Interviewer: The surface in question is a patch of a Sutterellaceae transcriptional regulator where the end of a helix runs into loops, and a nanobody covers it. Here are the two starting chains, each numbered straight through from its first residue.
Target: MNETAKSFFRSLTAEEKDAVAAKCGINRRYLNNLIYGDKRHPGVKLAAKIERATSCRITREQLRPDVDWKLLSGIL
Starting nanobody: EVQLVESGGGQVETGGSLRLSCQASGSFFDILAVAWFRQRPGKEREFVATILMADGKTTYGSSVKGRFTISRDNAKSTVYLQMNSLKPEDTAVYYCYAILDHSVSWGQGTQVTVSS
What does the binder rest on?

Designer: Mostly on a greasy ridge. Target Leu71 is its centre, with Leu72 and Ile75 alongside. Binder Ala35 in CDR1, Thr50 in CDR2 and framework residues Phe37 and Phe47 all sit against Leu71, while Leu52 in CDR2 covers Ile75. CDR3 does the rest: Ile99 fills the space between Val67, Leu71 and Leu72, and Val104 lies on Val67. Asp101 reaches the target's Gly43-Val44-Lys45 stretch, where its side chain hydrogen-bonds to the backbone of Val44 and Lys45. Its own backbone bonds to Val44's backbone and to Arg64. The structures, and every verdict on binding in the rounds ahead, are computed predictions, not experimental measurements.

Interviewer: The first round carries Y97E+L100F, both in CDR3. Tyr97 lies over Asp68 and Leu71, and its side chain hydrogen-bonds to Asp68's backbone. How does the pair fare?

Designer: It is expected to hurt. Glu97 keeps only a light contact with Leu71 and loses the hydrogen bond, while Ile99 and Val104 both come away from Val67. Phe100 touches Val44 as lightly as Leu100 did. A likely reason is charge: glutamate is negative, and this part of the target already has Asp66 and Asp68. The starting design remains the baseline.

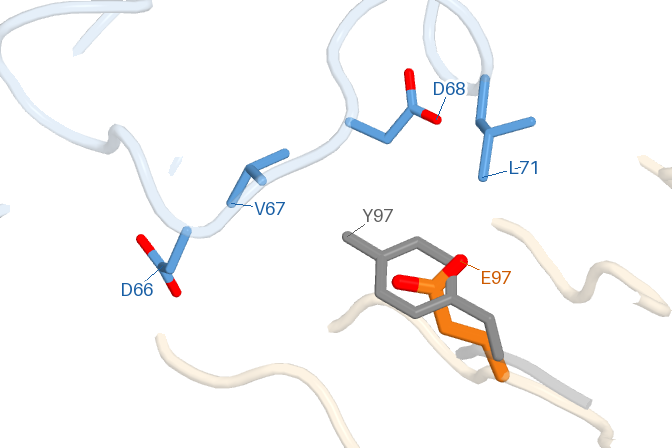
Y97E in close-up, with the old side chain in gray, the new one in orange, and target residues Asp66, Val67, Asp68 and Leu71 in blue. Throughout, dashed lines are the polar contacts of just the one model drawn; the discussion ignores those that don't recur across predictions.

Interviewer: Next is Y97F+S103G. Phenylalanine is tyrosine without the hydroxyl, and Ser103 only grazes Arg64. What does the model say?

Designer: Predicted affinity falls a long way, and the model no longer settles on a way for the two chains to dock. That leaves no new contacts to read. Phe97 keeps the ring but can't make the side-chain hydrogen bond to Asp68's backbone, which may matter. Glycine at 103 could also loosen the loop, and the round can't separate the two. The baseline is unchanged.

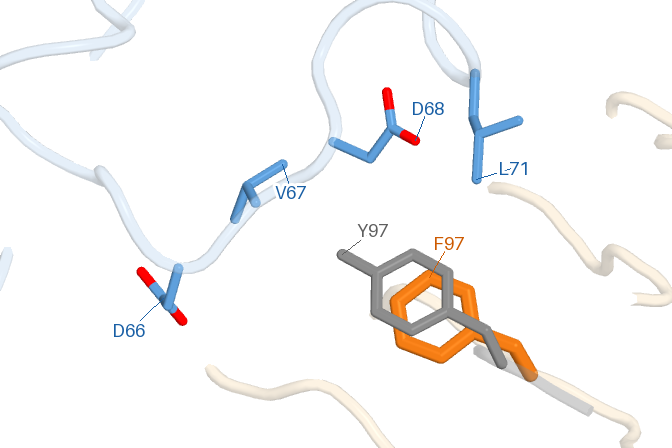
Y97F in close-up, beside target residues Asp66, Val67, Asp68 and Leu71.

Interviewer: Now three CDR3 mutations together: Y97G+I99Y+D101E. Asp101 becomes a longer acid, Ile99 an aromatic, and Tyr97 loses its side chain. Where does that land?

Designer: Far behind the baseline in the prediction, again with no dependable docked arrangement. The round disturbs three contact residues at once, so none can be singled out. Glutamate keeps the charge of Asp101 but is longer, and tyrosine is bulkier than the isoleucine that sat among Val67, Leu71 and Leu72. My inference is that size matters at one or both places. The starting design still stands.

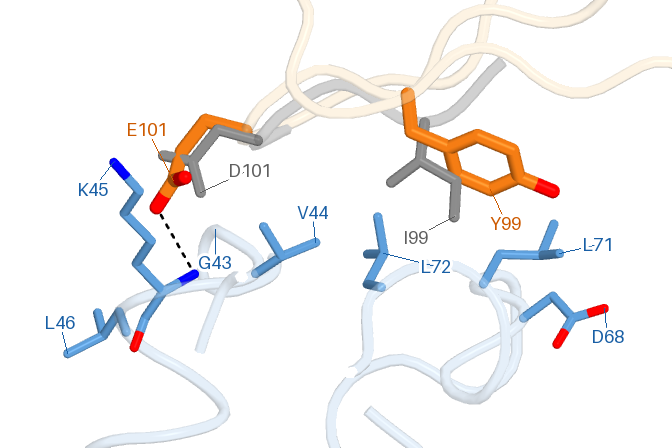
D101E and I99Y in close-up, with target residues Gly43, Val44, Lys45, Leu46, Asp68, Leu71 and Leu72.

Interviewer: The following round moves to the other loops: F28Y in CDR1, with L52I+K57R in CDR2. Leu52 covers Ile75, while Phe28 and Lys57 have no steady contact with the target. What changes?

Designer: This one ranks better. Ile52 still covers Ile75, and Arg57 now lightly touches Ser73, Gly74 and Ile75, which Lys57 did not. Tyr28 stays clear of the target. The longer reach of arginine may contribute, but the three mutations arrive together and share the credit. All three carry forward, so the baseline now has Tyr28, Ile52 and Arg57.

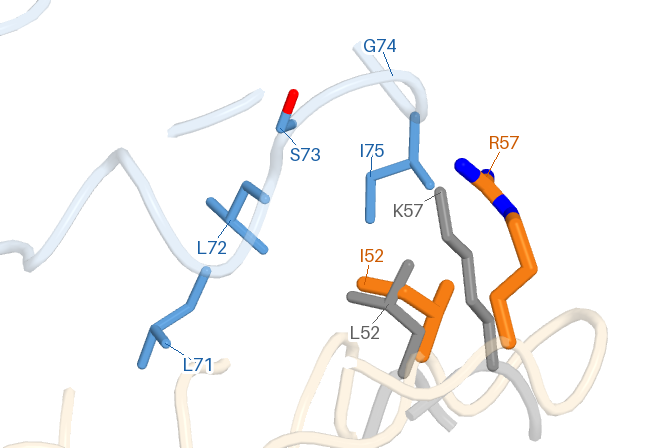
L52I and K57R in close-up, with target residues Leu71, Leu72, Ser73, Gly74 and Ile75.

Interviewer: On that baseline comes R57Y+D101G. One swaps the new arginine for an aromatic; the other strips the side chain from Asp101. The result?

Designer: It is much less likely to bind, by the model, and the docked arrangement is lost. Glycine has no carboxylate, so the side-chain hydrogen bonds to the backbone of Val44 and Lys45 cannot form. That is the likelier cause, since Arg57 made only light contacts, though R57Y may add to the damage. The baseline keeps Arg57 and Asp101.

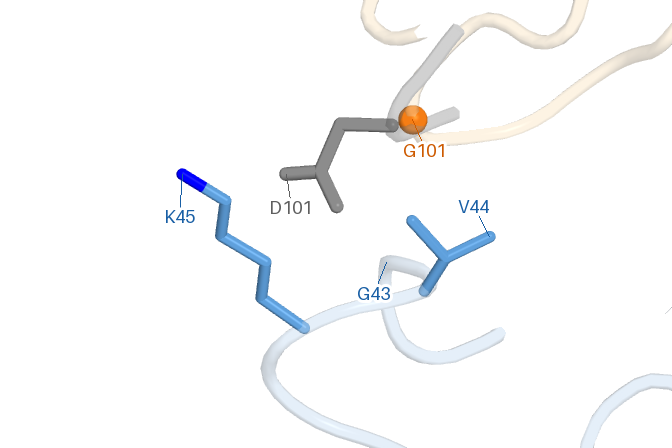
D101G in close-up, near target residues Gly43, Val44 and Lys45.

Interviewer: Position 97 returns in R57K+Y97N. Asparagine is small, polar and uncharged. Does that matter?

Designer: Hardly: the pair ranks level with the baseline. Lys57 gives up the light contacts around Gly74, and Asn97 only grazes Leu71, without the old hydrogen bond to Asp68. On paper that is a loss, yet the prediction barely moves, and the contacts don't explain why. It does suggest that Tyr97's hydrogen bond is not indispensable. Neither mutation is kept.

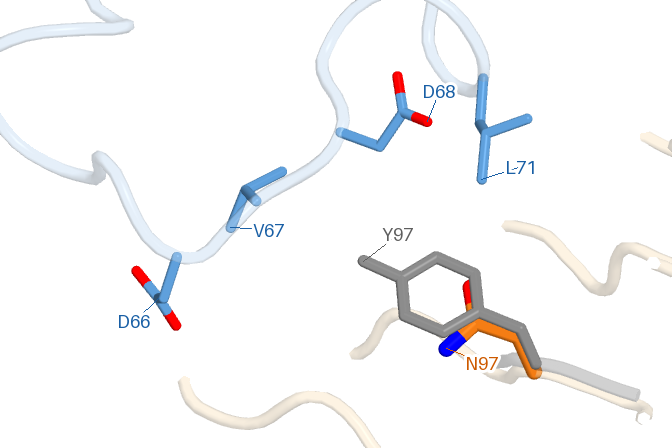
Y97N in close-up, with target residues Asp66, Val67, Asp68 and Leu71.

Interviewer: Then T50I+I99M. Thr50 sits against Leu71, and Ile99 is in the middle of the greasy ridge. Both replacements are hydrophobic. How do they do?

Designer: They are expected to hurt badly. Ile50 still rests on Leu71. Met99 keeps Val67 and Leu72 and gains Val44, but loses Leu71. Around it, Ala35 also leaves Leu71, and Tyr97 loses its hold on Asp68. A long, flexible methionine probably fills this space less neatly than a branched isoleucine, though T50I may share the blame. The baseline stays put.

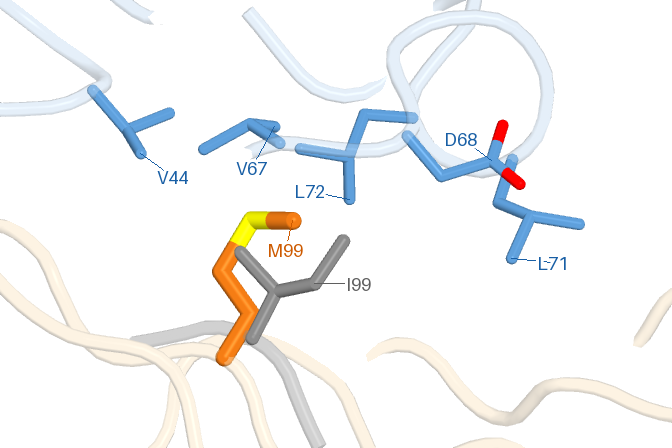
I99M in close-up, with target residues Val44, Val67, Asp68, Leu71 and Leu72.

Interviewer: V34T+L100Q puts two polar side chains in place of greasy ones. Val34, in CDR1, has no steady contact with the target, and Leu100 just grazes Val44. Which way does it go?

Designer: Predicted affinity rises. The listed contacts don't say why: Thr34 still has no steady contact, and Gln100 grazes Val44 just as Leu100 did. One possibility is that position 100 is exposed enough to favor a polar group, but the round doesn't isolate it. Thr34 and Gln100 both join the baseline.

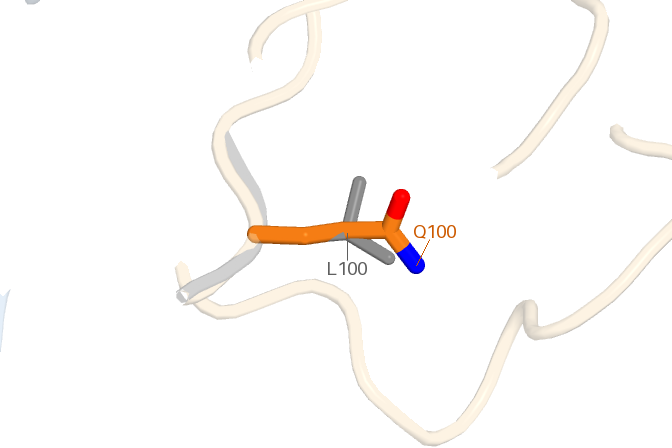
L100Q in close-up, where no target residue lies near enough to be drawn.

Interviewer: Next, A33H+A35T+Y97F. Ala33 lightly touches Leu71 and Leu72, and Ala35 sits squarely against Leu71. What becomes of them?

Designer: The trio comes out far behind in the prediction, with no docked arrangement the model trusts. Histidine and threonine are both larger and more polar than alanine, which may suit a tight spot beside leucines poorly. Phe97 is present too, as it was in an earlier round that fell just as hard, so the cause stays open. The baseline keeps both alanines and Tyr97.

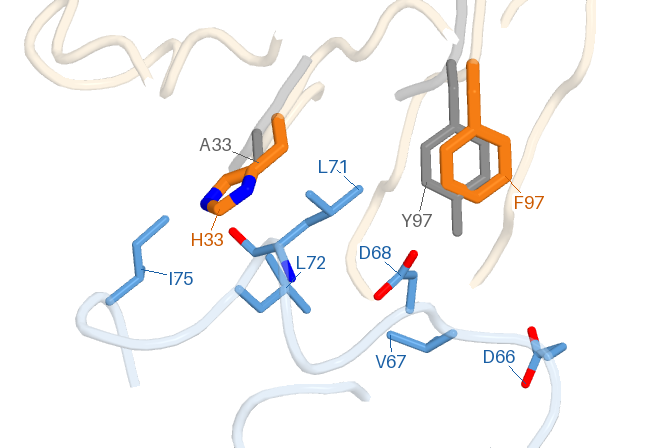
Y97F and A33H in close-up, with target residues Asp66, Val67, Asp68, Leu71, Leu72 and Ile75.

Interviewer: R57I+Y97W tries the largest aromatic at 97 and a greasy residue at 57. What follows?

Designer: A large predicted loss. Trp97 still lies on Leu71 but has no contact with Asp68, and its neighbours shift: Ala35 and Ile99 leave Leu71, and Val104 leaves Val67. Ile57 loses its light contacts, but so did Lys57 in a round that ranked level. The bulk of tryptophan is therefore the more likely culprit, though not a proven one. The baseline is as before.

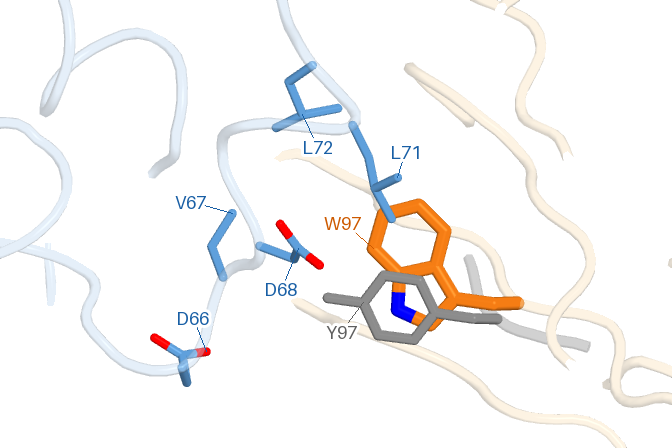
Y97W in close-up, with target residues Asp66, Val67, Asp68, Leu71 and Leu72.

Interviewer: Histidine gets its turn at 97 in Y97H+V104I. Val104 rests on Val67 at the far end of CDR3. Your reading?

Designer: The model ranks it better. His97 only grazes Leu71, so the Asp68 hydrogen bond is gone, and Ile104 lies against Asp66 instead of Val67. Fewer contacts and a better rank don't add up on their face. Histidine can carry some positive charge, which might suit a neighbourhood with Asp66 and Asp68, but that is a guess, and V104I may deserve the credit. Both are carried forward.

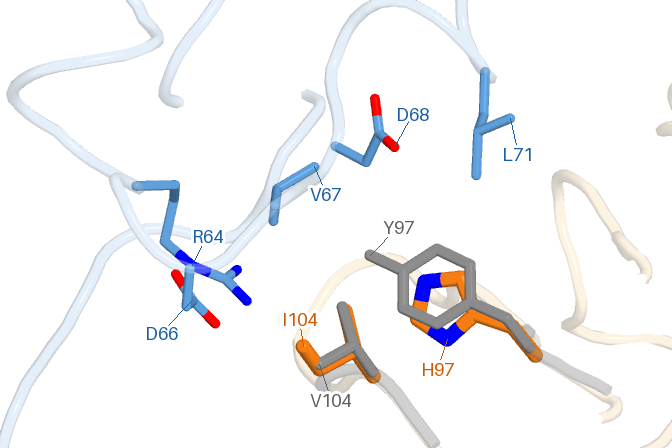
Y97H and V104I in close-up, with target residues Arg64, Asp66, Val67, Asp68 and Leu71.

Interviewer: I52V+H102Y follows. His102 in CDR3 sits on Gly43, and its backbone hydrogen-bonds to the target's His41. What does the swap do?

Designer: Almost nothing to the ranking, which stays level. Val52 covers Ile75 as Ile52 did. Tyr102 keeps the backbone bond to His41 and the contact with Gly43, and adds Pro42. One aromatic seems to stand in for another here, and the extra contact brings no visible gain. The baseline retains Ile52 and His102.

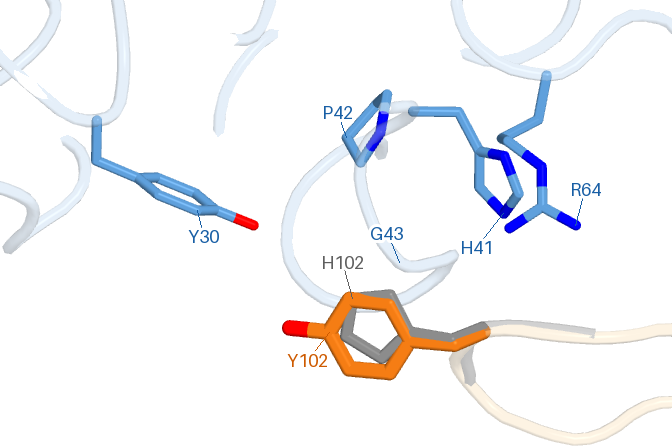
H102Y in close-up, with target residues Tyr30, His41, Pro42, Gly43 and Arg64.

Interviewer: I52Y+I99T offers a larger side chain in CDR2 and a smaller, more polar one in CDR3. Which effect shows?

Designer: The pair ranks worse, despite new hydrogen bonds. Tyr52's side chain bonds to Leu71's backbone while still covering Ile75, and Arg57 gains a bond to Gly74's backbone. Against that, Thr99 keeps only Leu72 and gives up Val67 and Leu71. The lost greasy contact probably outweighs the added bonds. Nothing is kept.

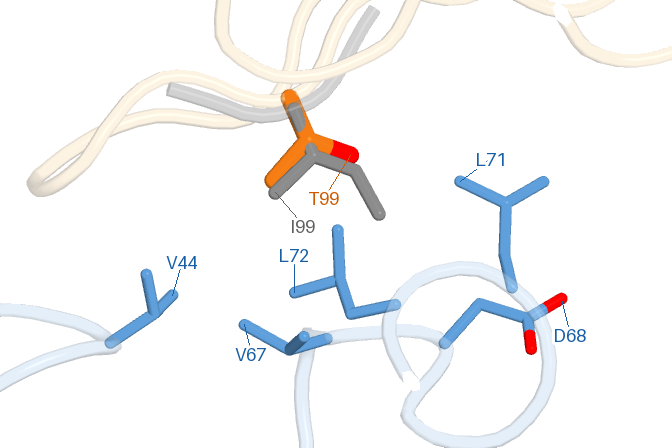
I99T in close-up, with target residues Val44, Val67, Asp68, Leu71 and Leu72.

Interviewer: Now L32Q+H102D. Leu32 in CDR1 lightly touches Val44, Lys45, Leu72 and Ile75. And the outcome?

Designer: Predicted affinity drops steeply. Gln32 keeps the same light contacts, and Asp102 keeps the backbone bond to His41 but no longer covers Gly43. Tyrosine held that contact and ranked level, so losing the ring is a plausible cause. A polar glutamine near Leu72 and Ile75 could also cost something. The baseline holds.

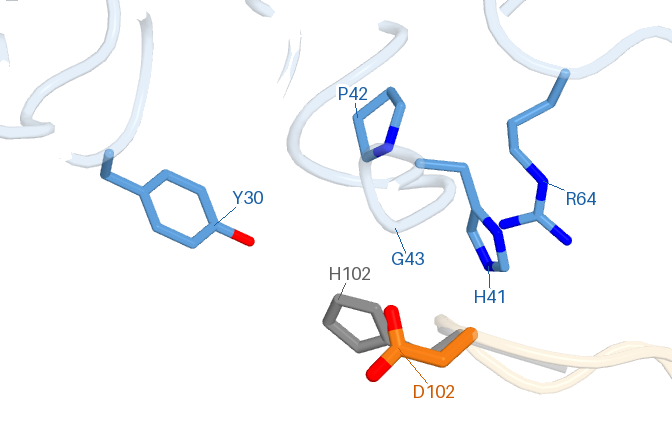
H102D in close-up, with target residues Tyr30, His41, Pro42, Gly43 and Arg64.

Interviewer: Three aromatics arrive in CDR3 with Q100H+S103W+I104Y. Do they find partners?

Designer: Not enough of them; the round comes out behind in the prediction. Tyr104 still lies against Asp66, His100 grazes Val44, and Leu32 gains Leu72. But Trp103 has no steady contact, and the backbone bonds from Asp101 to Arg64 and from His102 to His41 both disappear. So much added bulk may shift the loop, though no single mutation can be blamed. The baseline is untouched.

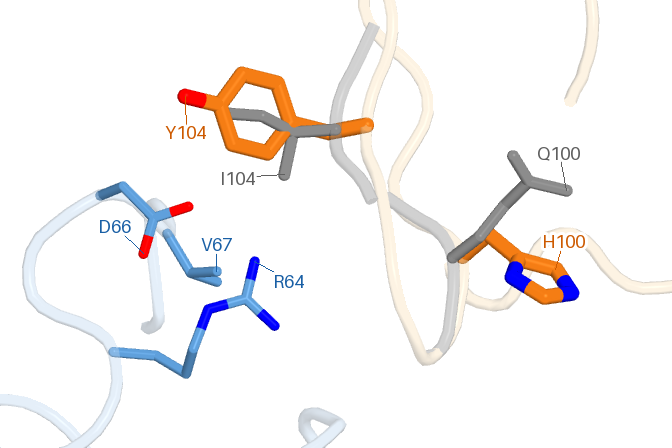
I104Y and Q100H in close-up, with target residues Arg64, Asp66 and Val67.

Interviewer: And I52L+S103E, which restores the original leucine at 52 and sets an acid near Arg64?

Designer: No real change in the ranking. Leu52 covers Ile75 just as Ile52 does, and Glu103 grazes Arg64 no more firmly than Ser103, even with the opposite charge. The baseline keeps Ile52 and Ser103.

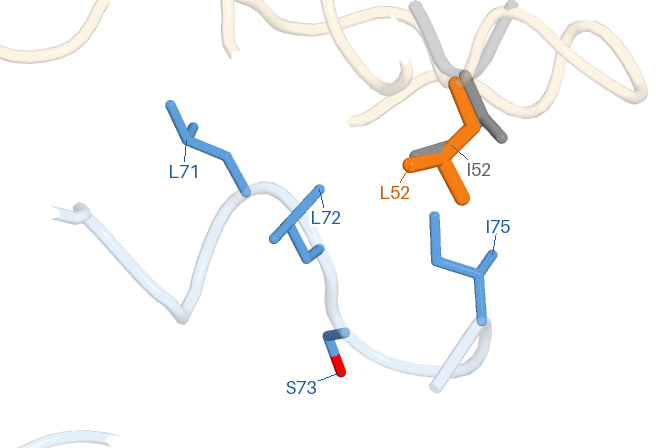
I52L in close-up, with target residues Leu71, Leu72, Ser73 and Ile75.

Interviewer: So which sequence stands as the overall best?

Designer: The baseline that took in Y97H+V104I. It differs from the start by F28Y, V34T, L52I, K57R, Y97H, L100Q and V104I, and is predicted to bind far better than the start.
Final nanobody: EVQLVESGGGQVETGGSLRLSCQASGSYFDILATAWFRQRPGKEREFVATIIMADGRTTYGSSVKGRFTISRDNAKSTVYLQMNSLKPEDTAVYYCHAIQDHSISWGQGTQVTVSS

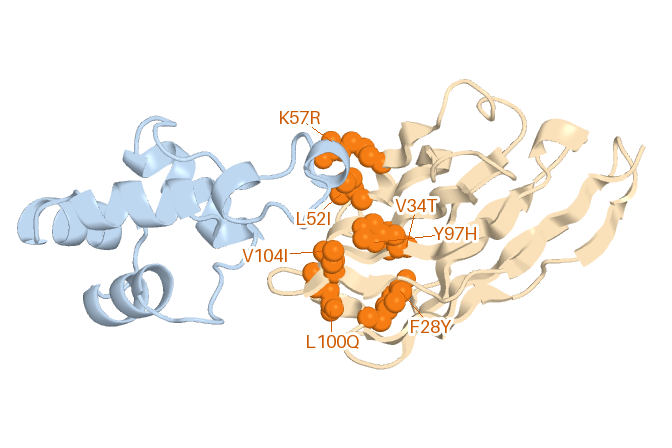
The whole final complex, with the target in pale blue, the nanobody in pale orange, and the side chains that differ from the start as orange spheres.

Interviewer: What does this target want from a binder?

Designer: The predictions favor a compact, greasy centre over Leu71, Leu72 and Val67. Isoleucine at 99 serves it best so far: tyrosine, methionine and threonine all sit in rounds that fall, each with companions. Small alanines at 33 and 35 fit beside the leucines, and the one round that enlarges them fails, though it also carries Y97F. At 52, leucine, isoleucine and valine look interchangeable over Ile75.

Asp101 is the polar anchor, meeting Val44, Lys45 and Arg64. Both the longer acid and glycine appear in rounds that collapse, so aspartate is best left alone. At 102, an aromatic ring over Gly43 is favored, and aspartate looks risky.

Position 97 is subtler. Histidine is in the best design and asparagine ranks level, while glutamate, glycine, phenylalanine and tryptophan all appear in losing rounds. A modest, polar side chain without negative charge looks safest. Arginine at 57 is reasonable, but its contacts are light. The main things to avoid are a bulky aromatic at 99 or tryptophan at 97, an acid at 97 near Asp66 and Asp68, and trading the greasy centre for a few new hydrogen bonds. All of these mutations were tested in company, so each lesson is a lead to test singly.